Researcher: A lysine near the target's C-terminus meets both the framework and CDR3 of this nanobody. The target is an (S)-ureidoglycine aminohydrolase cupin domain-containing protein from Burkholderiales.

The target sequence is: MVRRPLPFHTAATAAEPGGPAPERRLRGDPRFETLNHYTDPSGQFFSGVWSGGIGAWRVVYADHEEEFCQLLEGEVQLTDADGAQTRLKAGDAFVVPGGYQGVWENLTPVKKLYAIMILKETP

The starting nanobody is: QVQLQESGGGLVQPGGSLRLSCAASGFTFSSSNMYWVRQAPEKGLEWVSTIQGNRGPTYYKESVKGRFTVSRDNAKNTLYLQMNSLKPEDAAQYYCATVLQDDENRFYYYRGQGTQVTVSS

Predicted complex (target, then binder):
């Protein structure tokens, strides 16, 4: 079987709507949209595009979940559990590592590329 | 609530066959990718096979290709693994699994309790 690259612009991906759970929402009523263009055959690697409206919410990343992000549009502020803040804008790339807990704030509407690894050796 | 329950494991001789089943509930089975993974005591968790949702394709780990066949019955919410020409290295606890997005668009991995496959002479 010949493996081929997947250009995102050729993918026929249905958008998945979402939003932060009410108990994690801190400001606004942001609406999310995920276009998950690729899942590897083993179900451990995911890549696509996420969009979110203005707002802030708590995030909890599992210990065995790693996420690469690159912002395409907008600005984000991440506030860590100890209060340290990181501000990111369109063009910036970053990783949210496994076990991260903090507050994700979209200061504007945001669009990002993502790649997520979920290791199966955790439950 | 997502539930996955495997059955059909047992003891077979090398060259034998077993058919595993996985009963699924608590999510939209027909559109979900389903996976078989296994774990032997001296090894980590190992991917075995995939059948994608929405009538998507199947995939196999190279060492089982041609011997194992994954299938699903969407009307019964049941995943199957037909294992033929079993070898001692196939002995493991076998789990069915899925990865789902929740209402926050986060990906979560789910697996069952597993069923034991033992291959011995």
């Amino acid at each position: 079987m010949v493996r081929r690259p997947l250009p995102f612009h050729t993918a026929a991906t249905a958008a998945e709507p979402g939003g932060p759970a009410p108990e994690r929402r801190l400001r606004g009523d942001p609406r999310f949209e995920t276009l998950n263009h690729y899942t590897d055959p083993s179900g451990q690697f995911f890549s696509g595009v996420w969009s979110g409206g203005i707002g802030a919410w708590r995030v909890v990343y599992a210990d065995h979940e790693e996420e690469f992000c690159q912002l395409l549009e907008g600005e984000v502020q991440l506030t860590d559990a100890d209060g340290a803040q990181t501000r990111l804008k369109a063009g910036d790339a970053f990783v949210v590592p496994g076990g991260y807990q903090g507050v994700w704030e979209n200061l504007t509407p945001v669009k990002k590329l993502y790649a997520i690894m979920i290791l199966k050796e955790t439950p | 609530q997502v539930q996955l329950q495997e059955s059909g494991g047992g003891l077979v001789q090398p060259g034998g066959s077993l058919r595993l089943s996985c009963a699924a509930s608590g999510f939209t089975f027909s559109s979900s990718n389903m996976y078989w993974v296994r774990q032997a005591p001296e090894k980590g968790l190992e991917w075995v096979s995939t059948i994608q949702g929405n009538r998507g394709p199947t995939y196999y780990k190279e060492s089982v290709k041609g011997r194992f066949t994954v299938s699903r019955d969407n009307a019964k919410n049941t995943l199957y693994l037909q294992m033929n020409s079993l070898k001692p290295e196939d002995a493991a606890q076998y789990y069915c699994a899925t990865v789902l997005q929740d209402d926050e668009n986060r990906f979560y991995y789910y697996r069952g309790q597993g069923t034991q496959v033992t291959v011995s002479s």

Modeller: The structures and binding changes all come from computation, with nothing measured at the bench. Numbering runs sequentially along each chain, without an antibody scheme, and every swap is made in the binder, on the running best.

Researcher: What would you anticipate for binding from E104N?

Modeller: A predicted decline. In CDR3, E104 forms a salt bridge with target R24. Asparagine keeps the hydrogen bond to the target's A21 backbone but loses that bridge and some packing, so the negative charge probably matters.

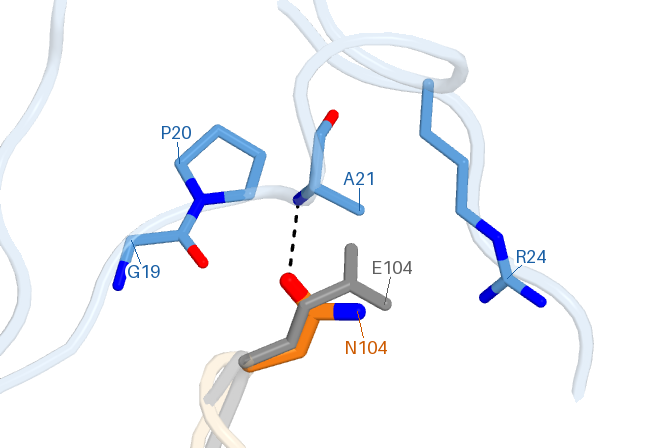
E104N beside target G19, P20, A21 and R24, with the old side chain gray, the new one orange and the target blue. Here and below, any dashes link polar atoms that lie close in one sampled model; the text goes by what most predictions agree on, which may be fewer bonds.

Researcher: Does the N33T/Y59V/N105Q mutant bind more tightly than the running best?

Modeller: No, it is predicted to bind far less tightly. In CDR1, T33 loses a faint touch on target T39, while CDR2's V59 reaches target S42 as well as P41. In CDR3, Q105 moves a hydrogen bond from the target's E16 backbone to P17 and adds packing on F32 and W50. These contacts don't explain the drop.

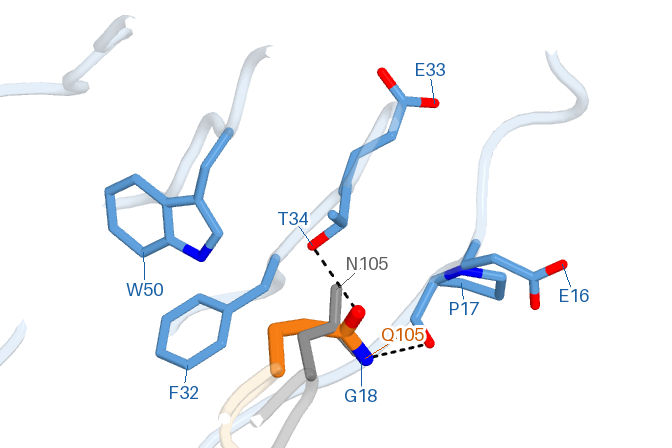
N105Q with target E16, P17, F32, T34 and W50.

Researcher: Is T50N a tighter or a looser binder?

Modeller: Far looser in the prediction, with no reliable placement on the target. T50 in CDR2 hydrogen-bonds to the backbone of target P41. Asparagine can donate such bonds too, so threonine's particular shape may be what fits.

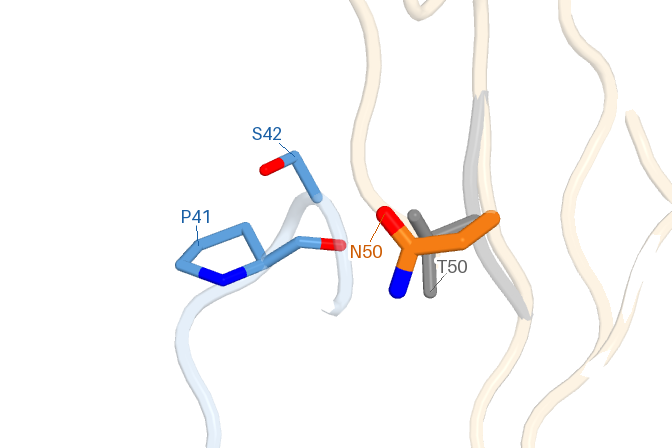
T50N laid onto the earlier pose, near target P41 and S42.

Researcher: Does binding survive Y35F intact?

Modeller: No, modelled binding weakens. Either ring at this CDR1 position rests against target S42 and G43. Only the hydroxyl is removed, which suggests it helps, though the contacts don't show how.

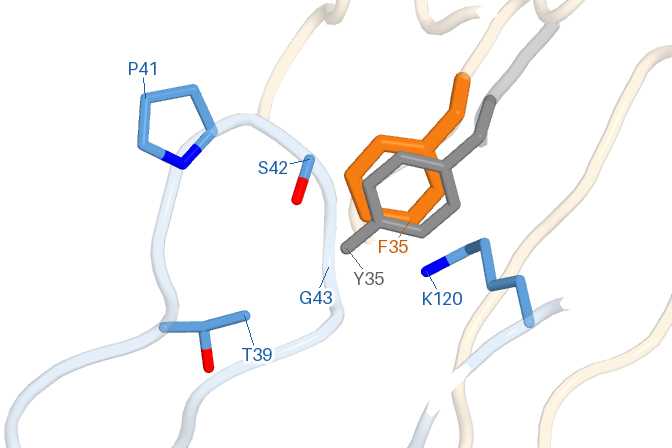
Y35F with target T39, P41, S42, G43 and K120.

Researcher: Is V99E worse at binding than the running best?

Modeller: Yes, it is predicted to be much worse, and the complex becomes uncertain. V99 in CDR3 lies against target F46. Burying a carboxylate beside that nonpolar ring would probably cost favorable interactions with water.

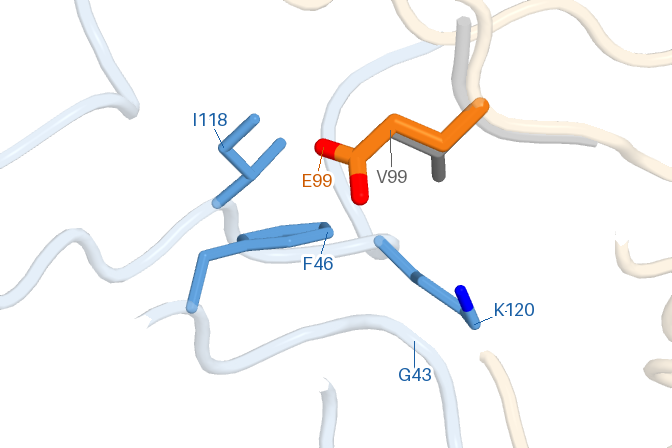
V99E laid onto the earlier pose, near target G43, F46, I118 and K120.

Researcher: Does V99I retain less affinity?

Modeller: Yes, its predicted affinity is lower. Isoleucine keeps the contact with target F46 and also reaches G43. Since it is still hydrophobic, the likely lesson is that the space suits the smaller valine.

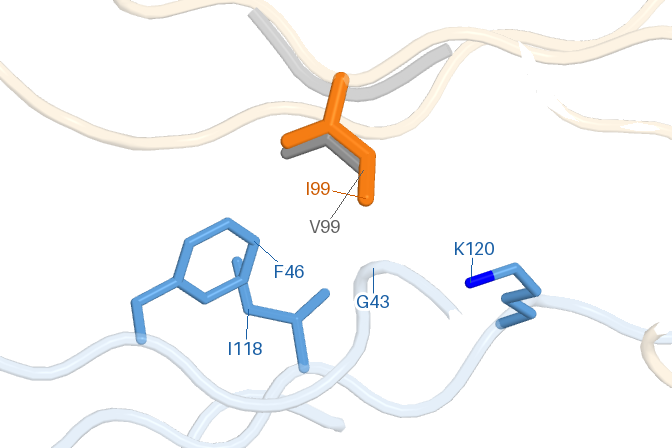
V99I with target G43, F46, I118 and K120.

Researcher: What would you expect from Y35N/D103S/N105Y?

Modeller: A decline in computed binding. Binder N35 gives up target S42 and G43, while S103 in CDR3 keeps the backbone bond to target G19. Binder Y105 spreads over target W50, Y114 and I116 and hydrogen-bonds to E67 and K112. The pose shifts, and binder T50 loses its bond to target P41, so the new contacts may come at the expense of old ones.

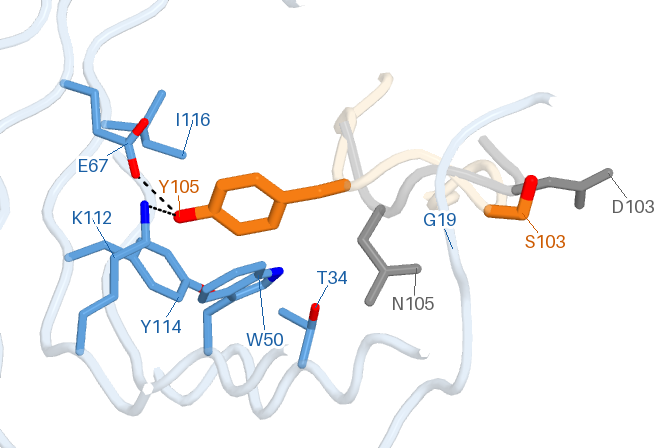
N105Y and D103S with target G19, T34, W50, E67 and K112.

Researcher: Does F107P bind more tightly?

Modeller: No, about as tightly, by prediction. F107 in CDR3 covers target N36, F46, I116 and I118, and proline keeps only F46 and I116. Other contacts rearrange, with binder V99 picking up target I118, which may compensate. The swap isn't kept.

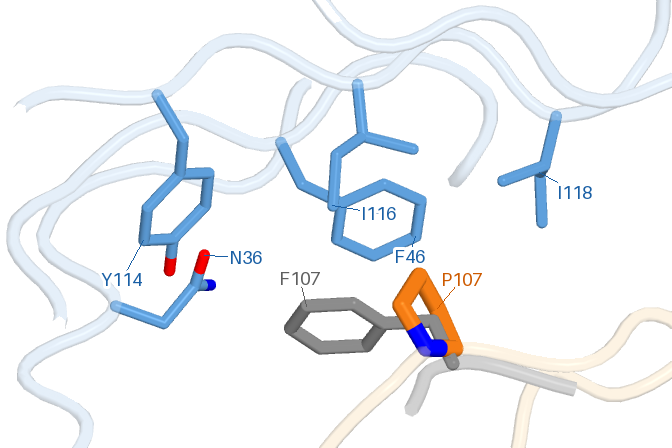
F107P with target N36, F46, Y114, I116 and I118.

Researcher: Is Y35N alone tighter or looser?

Modeller: Much looser in the model, which finds no convincing pose. Tyrosine's ring against target S42 and G43 seems important. The triple mutant containing this swap suffers less, perhaps because its other changes support a shifted arrangement.

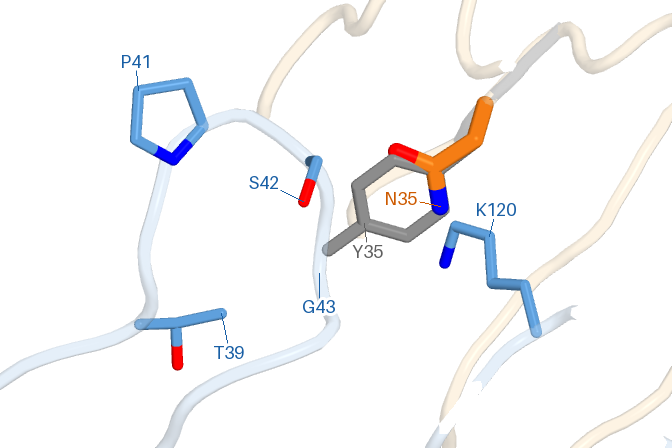
Y35N laid onto the earlier pose, near target P41, S42 and G43.

Researcher: Does binding come through D103L/E104Y/N105F intact?

Modeller: No, it is predicted to weaken. Binder L103 keeps the backbone bond to target G19, but Y104 loses the salt bridge to target R24 and the hydrogen bond to A21. Binder F105 exchanges hydrogen bonds to target E16 and T34 for broader packing. Added nonpolar surface seems a poor substitute for those polar links.

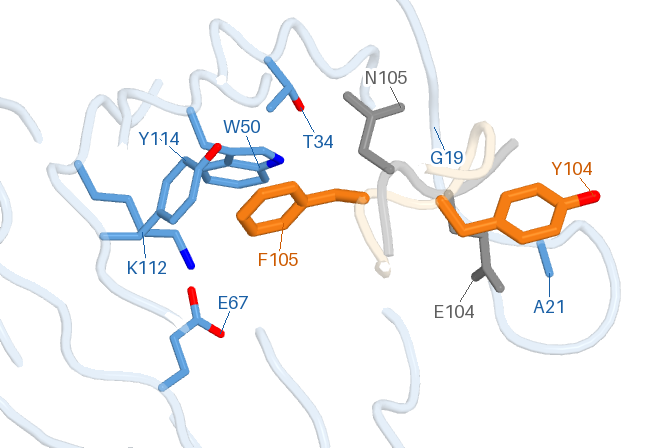
N105F and E104Y with target A21, T34, W50, K112 and Y114.

Researcher: Is Q101L a worse binder?

Modeller: No, it is predicted to be better, and becomes the running best. Q101 in CDR3 only grazes target E16 and T34, whereas leucine settles against both, since even polar residues offer carbon surface. Binder N105 also gains packing on target F32 and bonds to the P17 and T34 backbones, suggesting a better-seated loop.

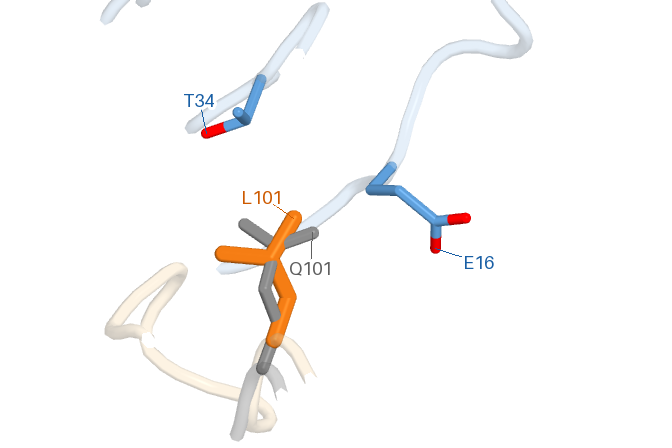
Q101L with target E16 and T34.

Researcher: Does adding Y109R leave less affinity?

Modeller: No, predicted affinity rises, and the swap is carried forward with Q101L. Y109 in CDR3 leans on target K120, while arginine hydrogen-bonds to the backbone of target G43. In the framework, Q39 gains target P123 and L45 loses target K120 and E121. A long, flexible donor may suit the exposed backbone here.

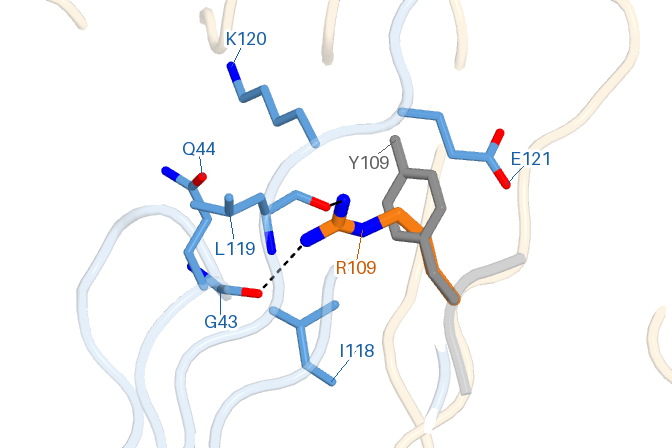
Y109R with target G43, Q44, I118, L119, K120 and E121.

Researcher: What outcome would you anticipate for R106V?

Modeller: A large predicted decline, with no dependable pose. In the running best, CDR3's R106 lies against target Y61, hydrogen-bonds to it and forms salt bridges with target E65 and E67. Valine has neither the reach nor the charge that this acidic patch appears to need.

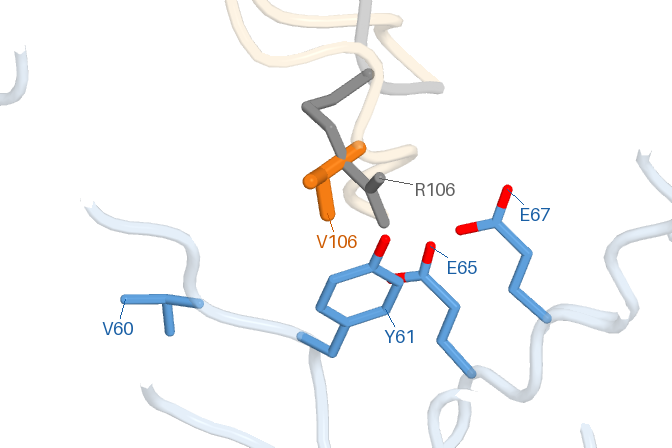
R106V laid onto the earlier pose, near target V60, Y61, E65 and E67.

Researcher: Does Y59W/A97Y/Y108R bind more tightly than the running best?

Modeller: Yes, it is modelled as tighter, and all three swaps stay. In CDR2, the larger W59 extends from target P41 to M1 and R3. In CDR3, Y97 reaches target K120, which alanine doesn't, while position 108 makes no lasting contact either way. Binder L45 returns to target K120 and E121, and binder R109 leaves target G43. The added aromatic packing plausibly helps, but no single swap can take the credit.

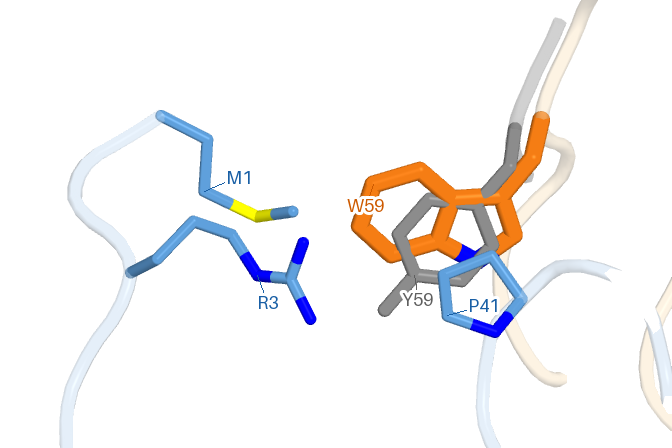
Y59W with target M1, R3 and P41.

Researcher: Is Y35S/V99W/R109N tighter or looser?

Modeller: Far looser, as predicted. Binder R109 by now hydrogen-bonds to target H64, T122 and the L119 and K120 backbones, whereas asparagine merely brushes target I118. Binder S35 loses target S42 and G43, and bulky W99 keeps target F46 but trades I118 for T39 and G43. Any of these could hurt, in line with the single swaps at these positions.

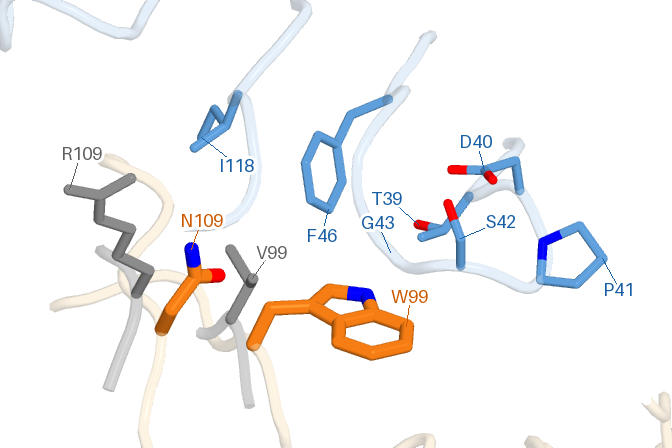
R109N and V99W with target T39, G43, F46 and I118.

Researcher: Does binding survive W59Y/Y97A/R109Y intact?

Modeller: No, computed binding weakens. Restoring these starting residues removes W59's reach to target M1 and R3, Y97's contact with target K120, and R109's hydrogen bonds. Binder R108 remains, so it apparently can't sustain the gains without them.

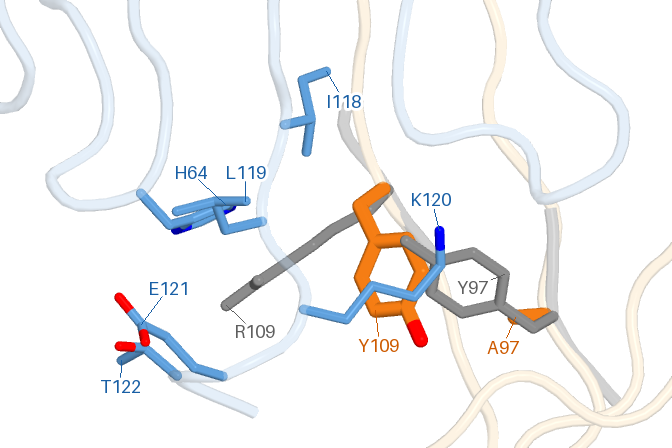
R109Y and Y97A with target H64, I118, L119, K120 and T122.

Researcher: Is D103E worse at binding?

Modeller: No, it is predicted to be about equivalent, and D103 stays. Both residues bond to target G19 backbone to backbone, which probably makes side-chain length unimportant.

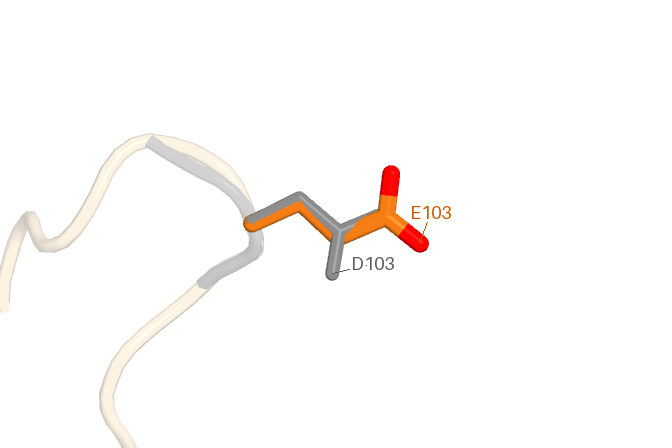
D103E, with no target residue close enough to be drawn.

Researcher: Does T50Y/D103L/R106W retain less affinity?

Modeller: Yes, far less in the prediction. Binder Y50 touches target P41 without threonine's hydrogen bond, and binder W59 loses target R3 and P41. Binder W106 lies against target V59, Y61 and E65 but cannot form the salt bridge. Since L103 keeps its backbone bond, positions 50 and 106 are the likelier causes, as their single swaps also suggest.

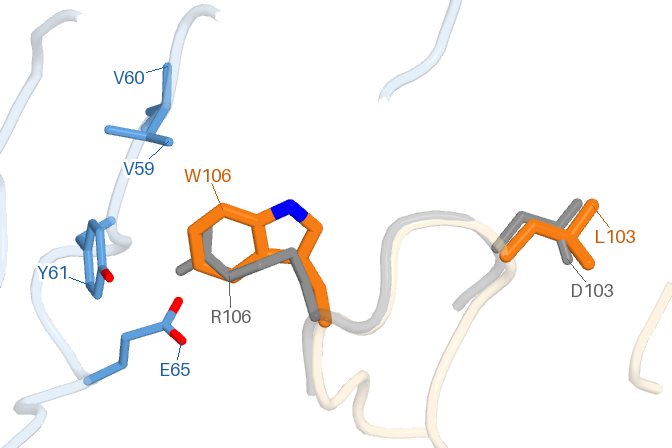
R106W and D103L with target V59, V60, Y61 and E65.

Researcher: Which design is best overall?

Modeller: The one carrying Y59W/A97Y/Q101L/Y108R/Y109R. It is predicted to bind far better than the start, with a confidently modelled interface.

Its sequence is: QVQLQESGGGLVQPGGSLRLSCAASGFTFSSSNMYWVRQAPEKGLEWVSTIQGNRGPTWYKESVKGRFTVSRDNAKNTLYLQMNSLKPEDAAQYYCYTVLLDDENRFRRYRGQGTQVTVSS

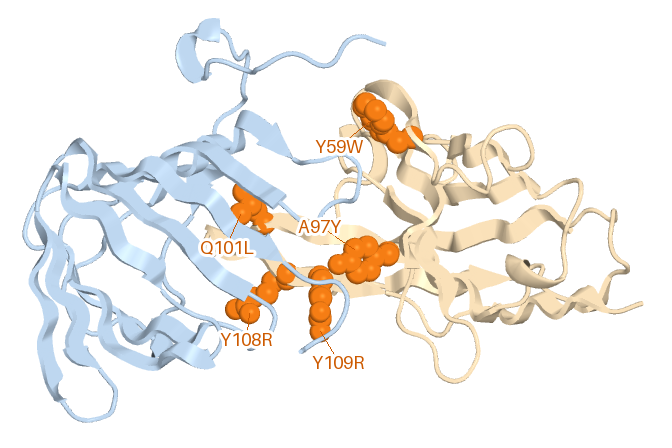
The whole final complex, with the target pale blue, the binder pale orange and side chains that differ from the start as orange spheres.

Researcher: What does this target want from a binder?

Modeller: The predictions favor a CDR3 with matched charges: R106 against target Y61 and E65, and E104 facing target R24. They favor N105 and a nonpolar L101 around target T34, a compact hydrophobe like V99 on target F46, and a long donor like R109 near target H64 and the C-terminal backbone.

At the target's P41 to G43 loop, they prefer binder Y35, hydroxyl included, and the small, hydrogen-bonding T50. Large aromatics at binder 59 and 97 appear to extend the interface, though neither is tested alone. Binder 103 works through its backbone and accepts glutamate, and 107 tolerates proline despite phenylalanine's broad contact.

In the binder, the predictions argue against removing the charges at 104 and 106, putting charge or bulk at 99, shrinking 35 or enlarging 50. Every mutant with a larger residue at 105 also fares worse, always alongside other swaps, so touching more of the target is not enough to improve predicted binding.